Reading a minibinder interface on a VOC family protein

A methionine set between two prolines marks one loop of the binding site on this target, a VOC family protein from Nocardioides. The binder is an 87-residue minibinder. All structures and outcomes here are computed predictions, with no binding measurements behind them.

Target sequence: METTAGTNAPATVSLGAVNVAAHDPEGLAAFWSTVLGAPSTSPMPGLVILPATPGGFGMMFMPRTDESGSTLHLDLTVPWGSRAAEVERLLAAGAEHRWDVLDEVPWVRWTTLADPEGNLFCLGEHPPGEPTA

Starting binder sequence: MVVNLDSMSAEELLKYLKNQDFEWDATPNIRAEMTRDGDYLVLKIVEPDDPDDDDEDAEVYYFYISASLSPEQILRILAKIFFYLLN

Computed backbone of the complex, before any changes:
């Protein structure tokens, strides 16, 4: 069991990426590539990635799945091992739980939450180091 | 391989991927393959150490994605995987 010191402080949270559900993922990604001065790559149909800039964040563009839902999701990163505690803290602060992705990808675990006005965001944690093949 | 994205919804993309074995070059350096194994979509990623390498020292990753997840959850998992691979 890994226990962090500073039991009264929240975990360090950083912005890893912004995920955008877009009508035109390639067109919108091209716009943001220009804004940020960042390259873009489309690794599969309907998905465009702008990698994180040094000291900054990246962007992911994907097709809209809901015409009335949120179009921007903050993908926040917390230290490995701290996601569950942070989720509990944010639920107490007024967030709503939406879903978990904990076992589908062994190299990342995350929880999707909604803020009090229904805007979605994710808390993700990544294990230190790389898996062996 | 490039697909016409103007006519494809998230549900259409996911239906295509869930119903067929499909492989493609995600980048010149990353080969991807999606297959169905029972209740899971299995994404296999092959990332050679050097695109010109004669040896097969490629890194291979497997990602298991529940096929019962919503279209949004599956798309976000795929986006996160490729974001990770490209960063």
């Amino acid at each position: 069991m890994e226990t962090t010191a500073g039991t009264n402080a929240p975990a360090t949270v950083s912005l890893g990426a912004v995920n955008v559900a877009a009508h035109d993922p390639e067109g919108l990604a091209a716009f943001w590539s220009t804004v940020l001065g960042a390259p873009s790559t489309s690794p599969m149909p309907g998905l465009v990635i702008l990698p994180a800039t040094p000291g900054g964040f990246g962007m992911m563009f994907m097709p809209r799945t809901d015409e009335s839902g949120s179009t921007l999701h903050l993908d926040l990163t917390v230290p490995w091992g701290s996601r569950a505690a942070e989720v509990e803290r944010l639920l107490a602060a007024g967030a709503e739980h939406r879903w978990d992705v904990l076992d589908e990808v062994p190299w990342v675990r995350w929880t999707t939450l909604a803020d009090p006005e229904g805007n979605l965001f994710c808390l993700g944690e990544h294990p230190p180091g790389e898996p062996t093949a | 391989m490039v697909v016409n994205l103007d006519s494809m919804s998230a549900e259409e993309l996911l239906k295509y991927l869930k119903n067929q074995d499909f492989e493609w070059d995600a980048t010149p350096n990353i080969r991807a393959e999606m297959t169905r194994d029972g209740d899971y979509l299995v994404l296999k990623i092959v990332e050679p150490d050097d695109p010109d390498d004669d040896d097969e020292d490629a890194e291979v990753y497997y990602f298991y994605i529940s096929a019962s997840l919503s279209p949004e959850q599956i798309l976000r998992i795929l986006a996160k995987i490729f974001f990770y691979l490209l960063n």

The binder's second helix lies across the target's strands, with target Met44 and its loop on one side and the loop bearing target Trp107 on another. Each round makes replacements in the binder and is compared with the best design so far, initially the starting sequence.

Q: If leucine in place of Ala10 and glycine in place of Glu72 were the only differences, would predicted binding remain the same?

A: Yes, roughly, so neither is kept. Leu10 rests on target Pro63 just as alanine does, while Gly72 gives up most of the contact with target Thr65. The larger side chain finds no new partner, and the pair is tolerated.

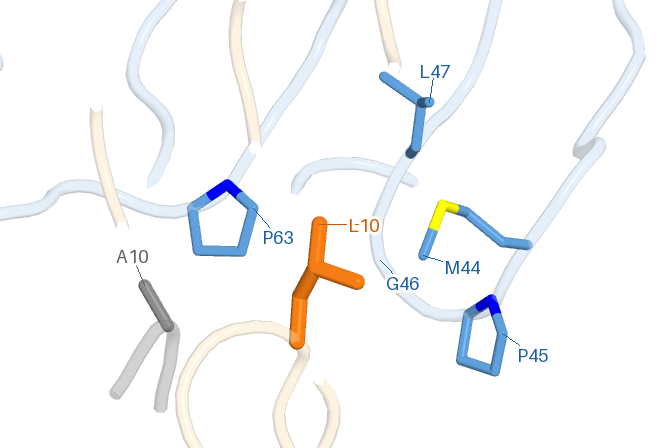
Leucine in place of Ala10 near target Pro45 and Pro63, with the old side chain gray, the new one orange and target residues blue. The close-ups each come from a single predicted structure, whose polar contacts are dashed; the text follows the consensus of the predictions, so the two can differ.

Q: Do isoleucines in place of both Lys80 and Phe83 give a predicted gain in affinity?

A: No, they reduce it and are dropped. Ile80 still touches target Trp110 but cannot form lysine's salt bridge to target Asp75. Ile83 keeps target Ile49 and Met60 but loses the aromatic ring's reach to Ala17 and Gly58. Either loss could be responsible.

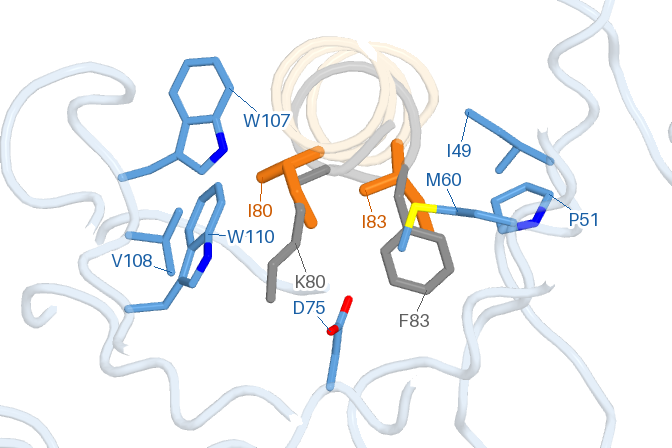
Isoleucines in place of Lys80 and Phe83, with target Ile49, Met60, Asp75 and Trp110.

Q: What is the predicted binding consequence of tyrosine in place of Phe83?

A: None. The ring keeps the same partners, and its hydroxyl adds hydrogen bonds to the backbone of target Gly16 and Gly58. Those bonds may only repay the cost of taking a polar group out of water. Phenylalanine stays.

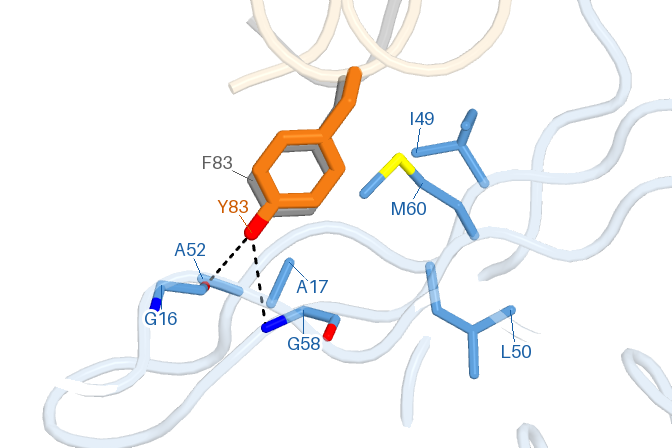
Tyrosine in place of Phe83, with target Gly16, Ala17, Gly58 and Met60.

Q: How would you describe the modelled impact on binding of leucine in place of Asp6?

A: Negligible, most likely. Asp6 sits in a binder loop with no lasting target contact, and leucine only grazes target Glu26, which offers little to a greasy side chain. It is not adopted.

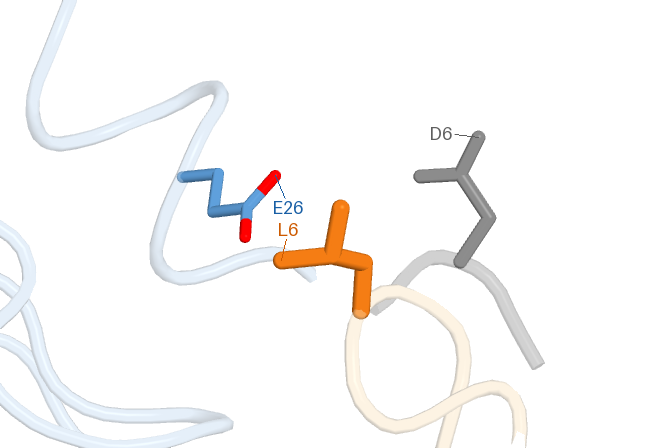
Leucine in place of Asp6, near target Glu26.

Q: Could you tell me whether valine in place of Ala26 is expected to improve or spoil binding?

A: It seems to do neither. Both residues lean from the binder's first strand onto target Pro43, so there appears to be room for a modest nonpolar side chain but no reward for it. Alanine stays.

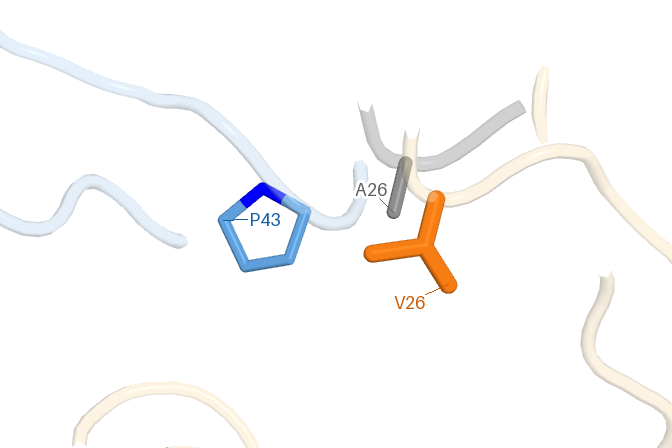
Valine in place of Ala26, beside target Pro43.

Q: With lysine in place of Phe82 as the only difference, would predicted binding remain the same?

A: No, it would fall sharply. Phe82, on the second helix, nestles against target Pro43, Met44 and Leu47. Lysine reaches only Pro43, hydrogen bonding to its backbone. The binder shifts, and its Leu5, Trp24 and Ala26 lose packing against that loop. A charge seems ill suited to this oily patch, and it is rejected.

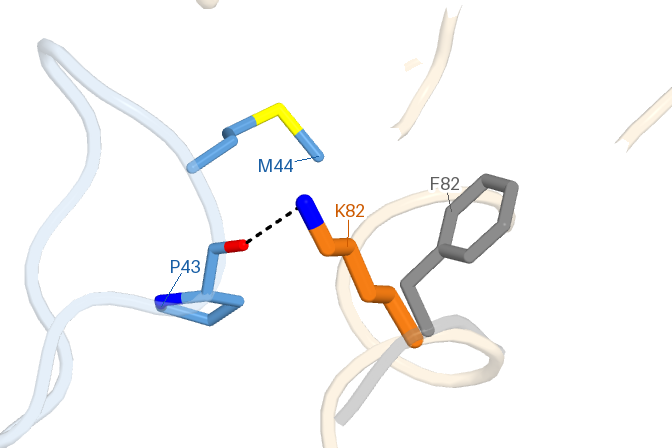
Lysine in place of Phe82, with target Pro43 and Met44.

Q: Do tryptophan in place of Ser9 and phenylalanine in place of Ala26 raise predicted affinity?

A: No, they lower it and are discarded. Trp9 gains contact with target Pro45 and Gly46, and Phe26 still meets target Pro43, but binder Leu86 loses that proline. Crowding around the target loop is plausible, though neither ring can be singled out.

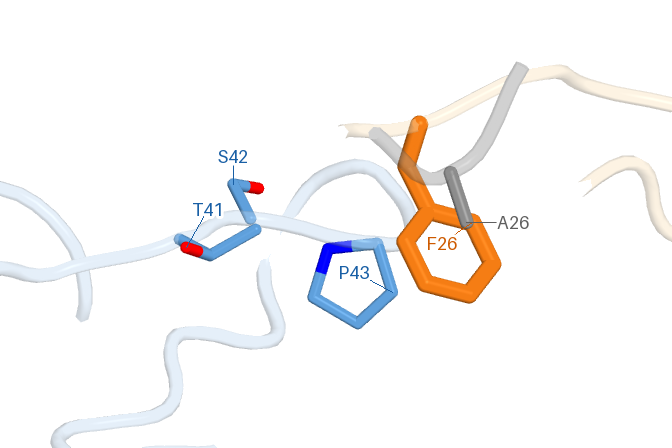
Phenylalanine in place of Ala26, with target Thr41, Ser42 and Pro43.

Q: Briefly, what is the predicted binding consequence of aspartates in place of both Val60 and Phe82?

A: A steep decline, with no reliable placement of the binder. Asp82 would bring a charge to the nonpolar patch where lysine also fares badly. Val60 has no stable target contact, but aspartate there might unsettle the binder's fourth strand. Neither is kept.

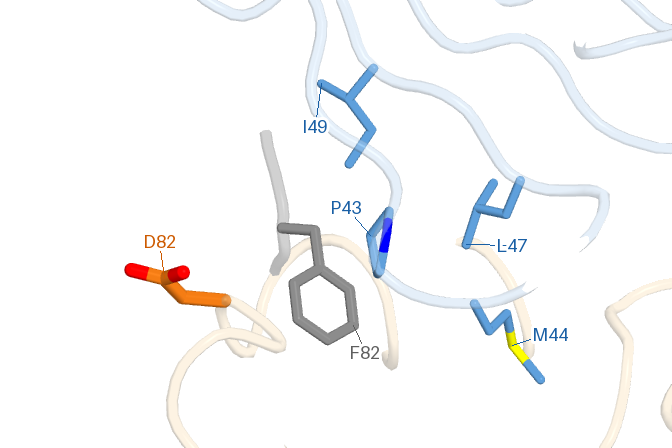
Aspartate in place of Phe82, with target Pro43, Met44, Leu47 and Ile49.

Q: How would you describe the modelled impact of glutamine in place of Ala26 plus methionine in place of Tyr64?

A: Strongly negative, most likely, and the pair is dropped. Originally Ala26 touches target Pro43, and Tyr64 only brushes target Glu104. The variant has no trustworthy bound arrangement, so contacts cannot show whether the fault lies at the interface or in the binder's fold.

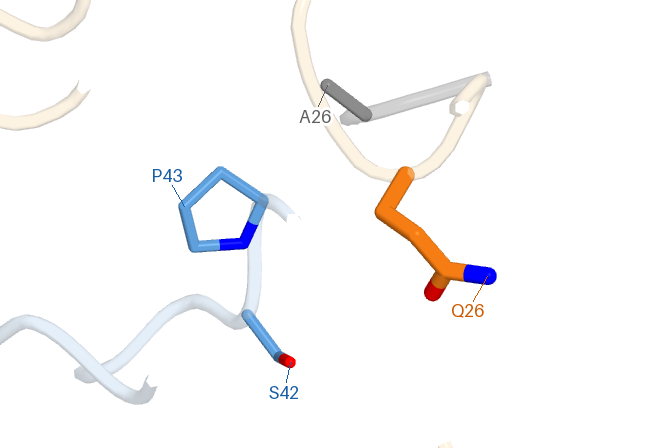
Glutamine in place of Ala26, with target Ser42 and Pro43.

Q: Would asparagine in place of Ala26 be expected to improve or spoil binding?

A: It tends to spoil it. This lone replacement loses the contact with target Pro43 and finds no steady substitute. A proline ring offers an amide no hydrogen bond, which suggests that position 26 prefers a nonpolar residue. Alanine remains.

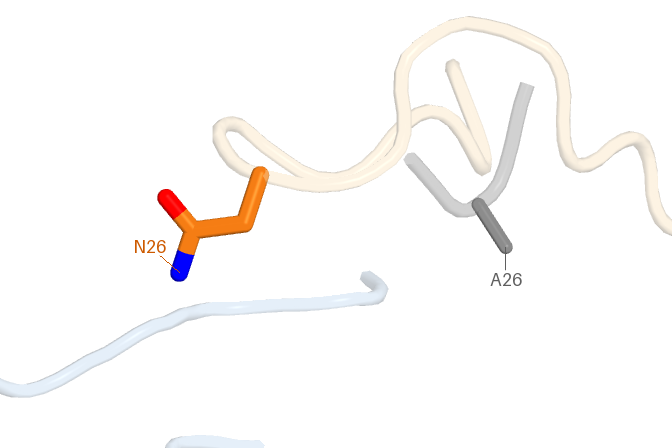
Asparagine in place of Ala26, with no target residue near enough to draw.

Q: If phenylalanine in place of Ile77 were the only difference, would predicted binding remain the same?

A: Yes, about the same. Phe77 keeps target Val101 and Trp110 and adds Val105, but binder Ile81 loses that same valine. Contact seems to be passed between helix neighbours with no net gain, and isoleucine stays.

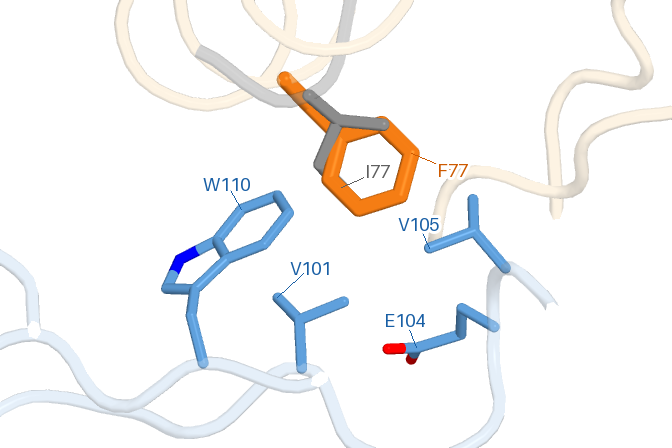
Phenylalanine in place of Ile77, with target Val101, Val105 and Trp110.

Q: Do serine in place of Glu72 and isoleucine in place of Leu75 bring a predicted gain in affinity?

A: No, it is essentially unchanged. Ser72 trades packing on target Thr65 for a hydrogen bond to target Glu67. Ile75 holds target Met62 but releases Pro63. This end of the second helix seems to accept such modest changes, which are not carried forward.

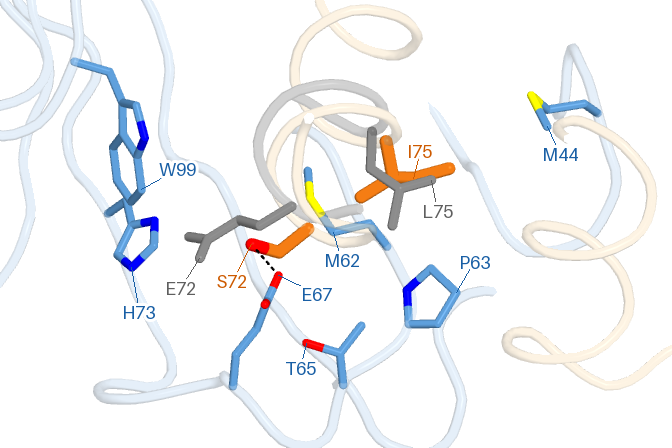
Serine in place of Glu72 and isoleucine in place of Leu75, with target Met62, Pro63, Thr65 and Glu67.

Q: What is the predicted binding consequence of tryptophan in place of Phe82?

A: Improvement. Tryptophan meets the same target residues, Pro43, Met44 and Leu47, and its broader ring probably covers them more fully. Binder Phe22 also gains contact with target Pro45. Together with the lysine result, this suggests the patch rewards a large nonpolar surface. The Trp82 variant becomes the best design so far.

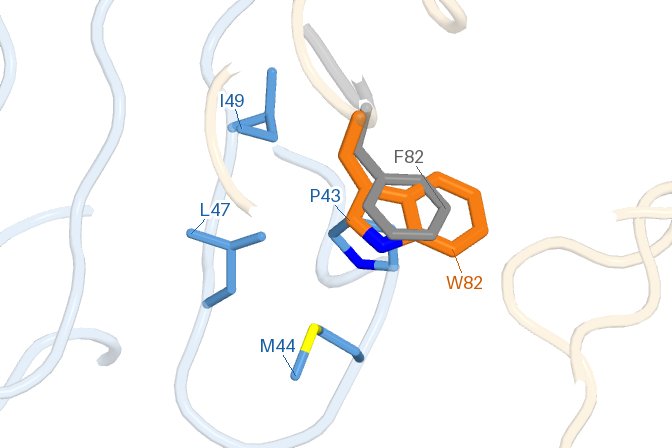
Tryptophan in place of Phe82, with target Pro43, Met44, Leu47 and Ile49.

Q: How would you describe the modelled impact of glutamines in place of both Ala10 and Asn87?

A: Negligible, most likely. Gln10 stays on target Pro63 while exchanging Thr65 for Pro25. At the binder's tip, Gln87 reproduces asparagine's contact with target Pro51 and its hydrogen bond to the backbone of target Ala52. Neither is kept.

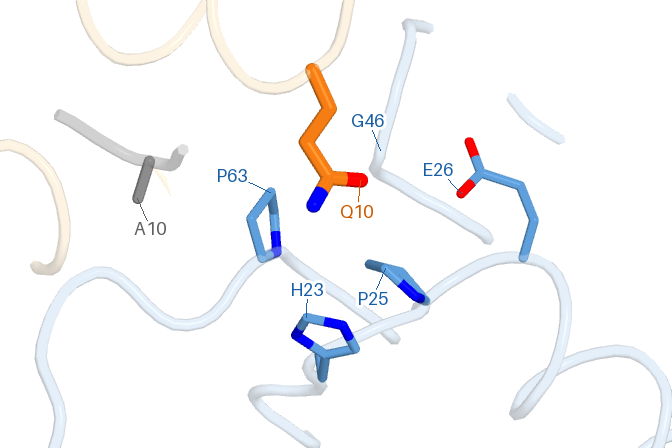
Glutamine in place of Ala10, with target Pro25 and Pro63.

Q: With Trp82 present in the binder, is tyrosine in place of Phe83 expected to improve or spoil binding?

A: It seems to do neither. The hydroxyl again bonds to the backbone of target Gly16 and Gly58, and the ring also touches target Ala133. Extra hydrogen bonds need not mean tighter predicted binding, and Phe83 stays.

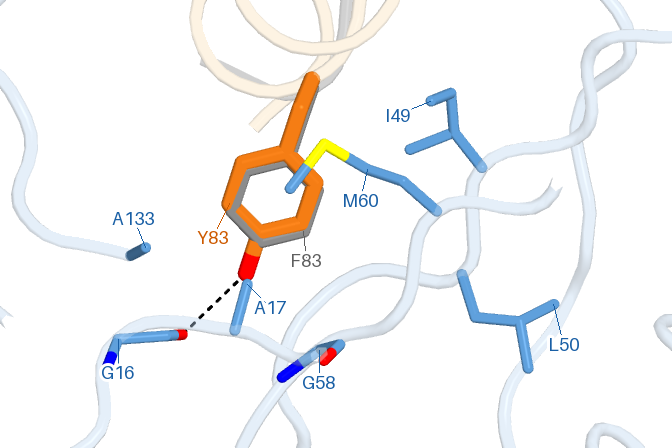
Tyrosine in place of Phe83, with target Gly16, Gly58, Met60 and Ala133.

Q: If serine in place of Leu17 and valine in place of Ala26 were the only differences, would predicted binding remain the same?

A: No, it would decrease, so both are dropped. Ser17 loses leucine's light touch on target Met44, and binder Ala79 and Trp82 lose target Leu47. Val26 still meets target Pro43 and is neutral alone in the starting design. Suspicion therefore falls on serine, perhaps because Leu17, on the first helix, supports the packing nearby.

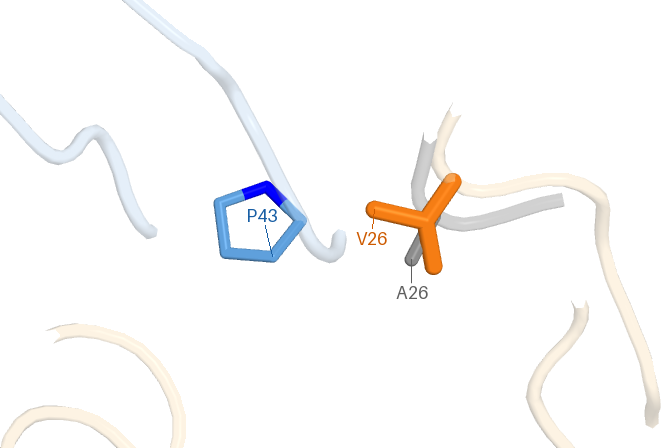
Valine in place of Ala26, next to target Pro43.

Q: Do glutamine in place of Arg76 and arginine in place of Tyr84 raise predicted affinity?

A: Yes, affinity is predicted to improve. Arg84 keeps tyrosine's contact with target Trp107 and trades Val108 and His126 for Pro131 and a salt bridge to Glu130. Gln76 gives up arginine's hydrogen bonds to target Asn19 and His73 and only skims the surface. The salt bridge may help, as may removing a charge from the target's strands, but the two are not tested separately. Both join Trp82 in the best design so far.

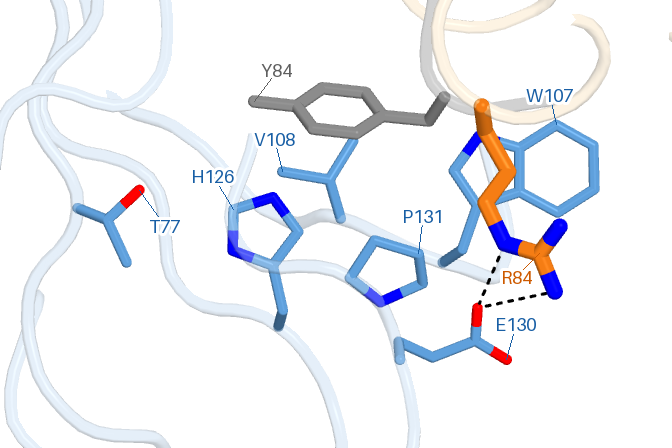
Arginine in place of Tyr84, with target Trp107, Glu130 and Pro131.

Q: Briefly, what is the predicted binding consequence of alanine in place of Leu13 plus lysine in place of Leu75?

A: A large decline. Ala13 loses leucine's hold on target Pro63. Lys75 bonds to that proline's backbone but puts a charge beside target Met62. Binder Ser9 and Ala10 also lose hydrogen bonds to target Asp66 and Arg64, respectively. The first helix seems to loosen, through either replacement or both, and the pair is rejected.

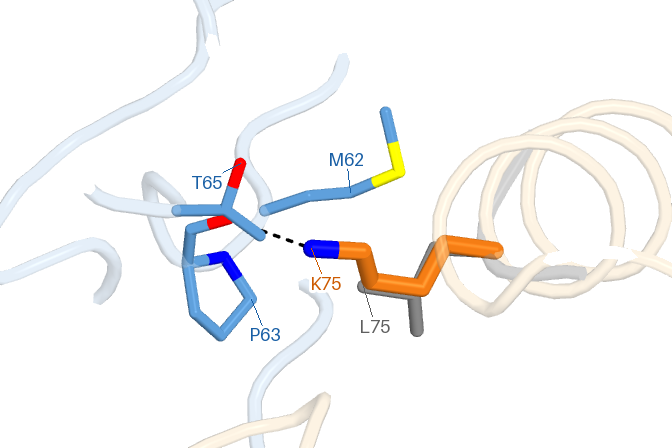
Lysine in place of Leu75, with target Met62, Pro63 and Thr65.

Q: How would you describe the modelled impact of isoleucine in place of Leu13 plus leucine in place of Trp24?

A: Strongly negative, most likely, so neither is kept. Ile13 still touches target Pro63. Leu24 keeps target Met44 but loses both packing on Pro43 and the hydrogen bond to its backbone, having no ring nitrogen to donate one. That is the more visible loss, although isoleucine may also disturb the first helix, whose hydrogen bonds to target Asp66 disappear.

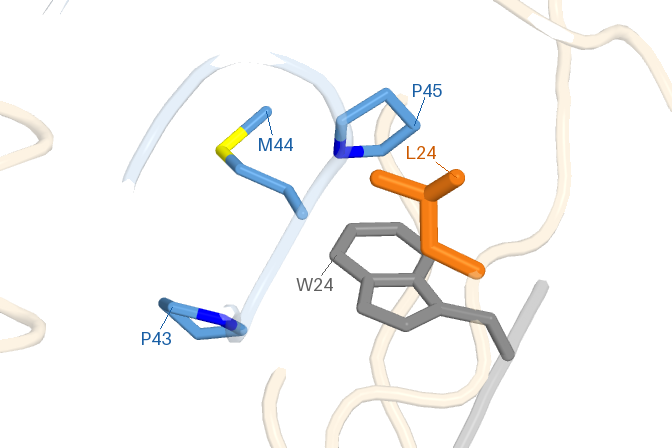
Leucine in place of Trp24, with target Pro43, Met44 and Pro45.

The best design overall carries Gln76, Trp82 and Arg84. It is predicted to bind better than the starting design, with a confidently modelled interface.

Final binder sequence: MVVNLDSMSAEELLKYLKNQDFEWDATPNIRAEMTRDGDYLVLKIVEPDDPDDDDEDAEVYYFYISASLSPEQILQILAKIWFRLLN

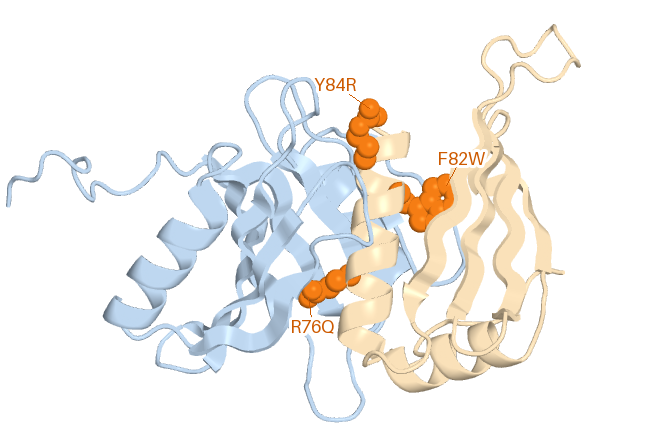
The whole final complex, with the target pale blue, the binder pale orange and the side chains that differ from the start as orange spheres.

The predictions favor a second helix that presents broad nonpolar surfaces to this target. The clearest case is binder position 82, where tryptophan is preferred against target Pro43, Met44 and Leu47. Position 83 does equally well with phenylalanine or tyrosine over target Ala17, Ile49, Gly58 and Met60, and position 77 with isoleucine or phenylalanine against target Val101 and Trp110. Positive charges appear to suit places with an acidic partner: binder Lys80 with target Asp75, and binder Arg84, favored together with Gln76, with target Glu130.

Around that helix, the predictions favor a small nonpolar residue at binder position 26 and keeping Trp24, Leu13, Leu17 and Leu75, though the evidence for those four comes from paired replacements. They argue against charge at position 82 and a polar amide at position 26, and they show little reward for the replacements tried at binder positions 6, 10, 72 and 87.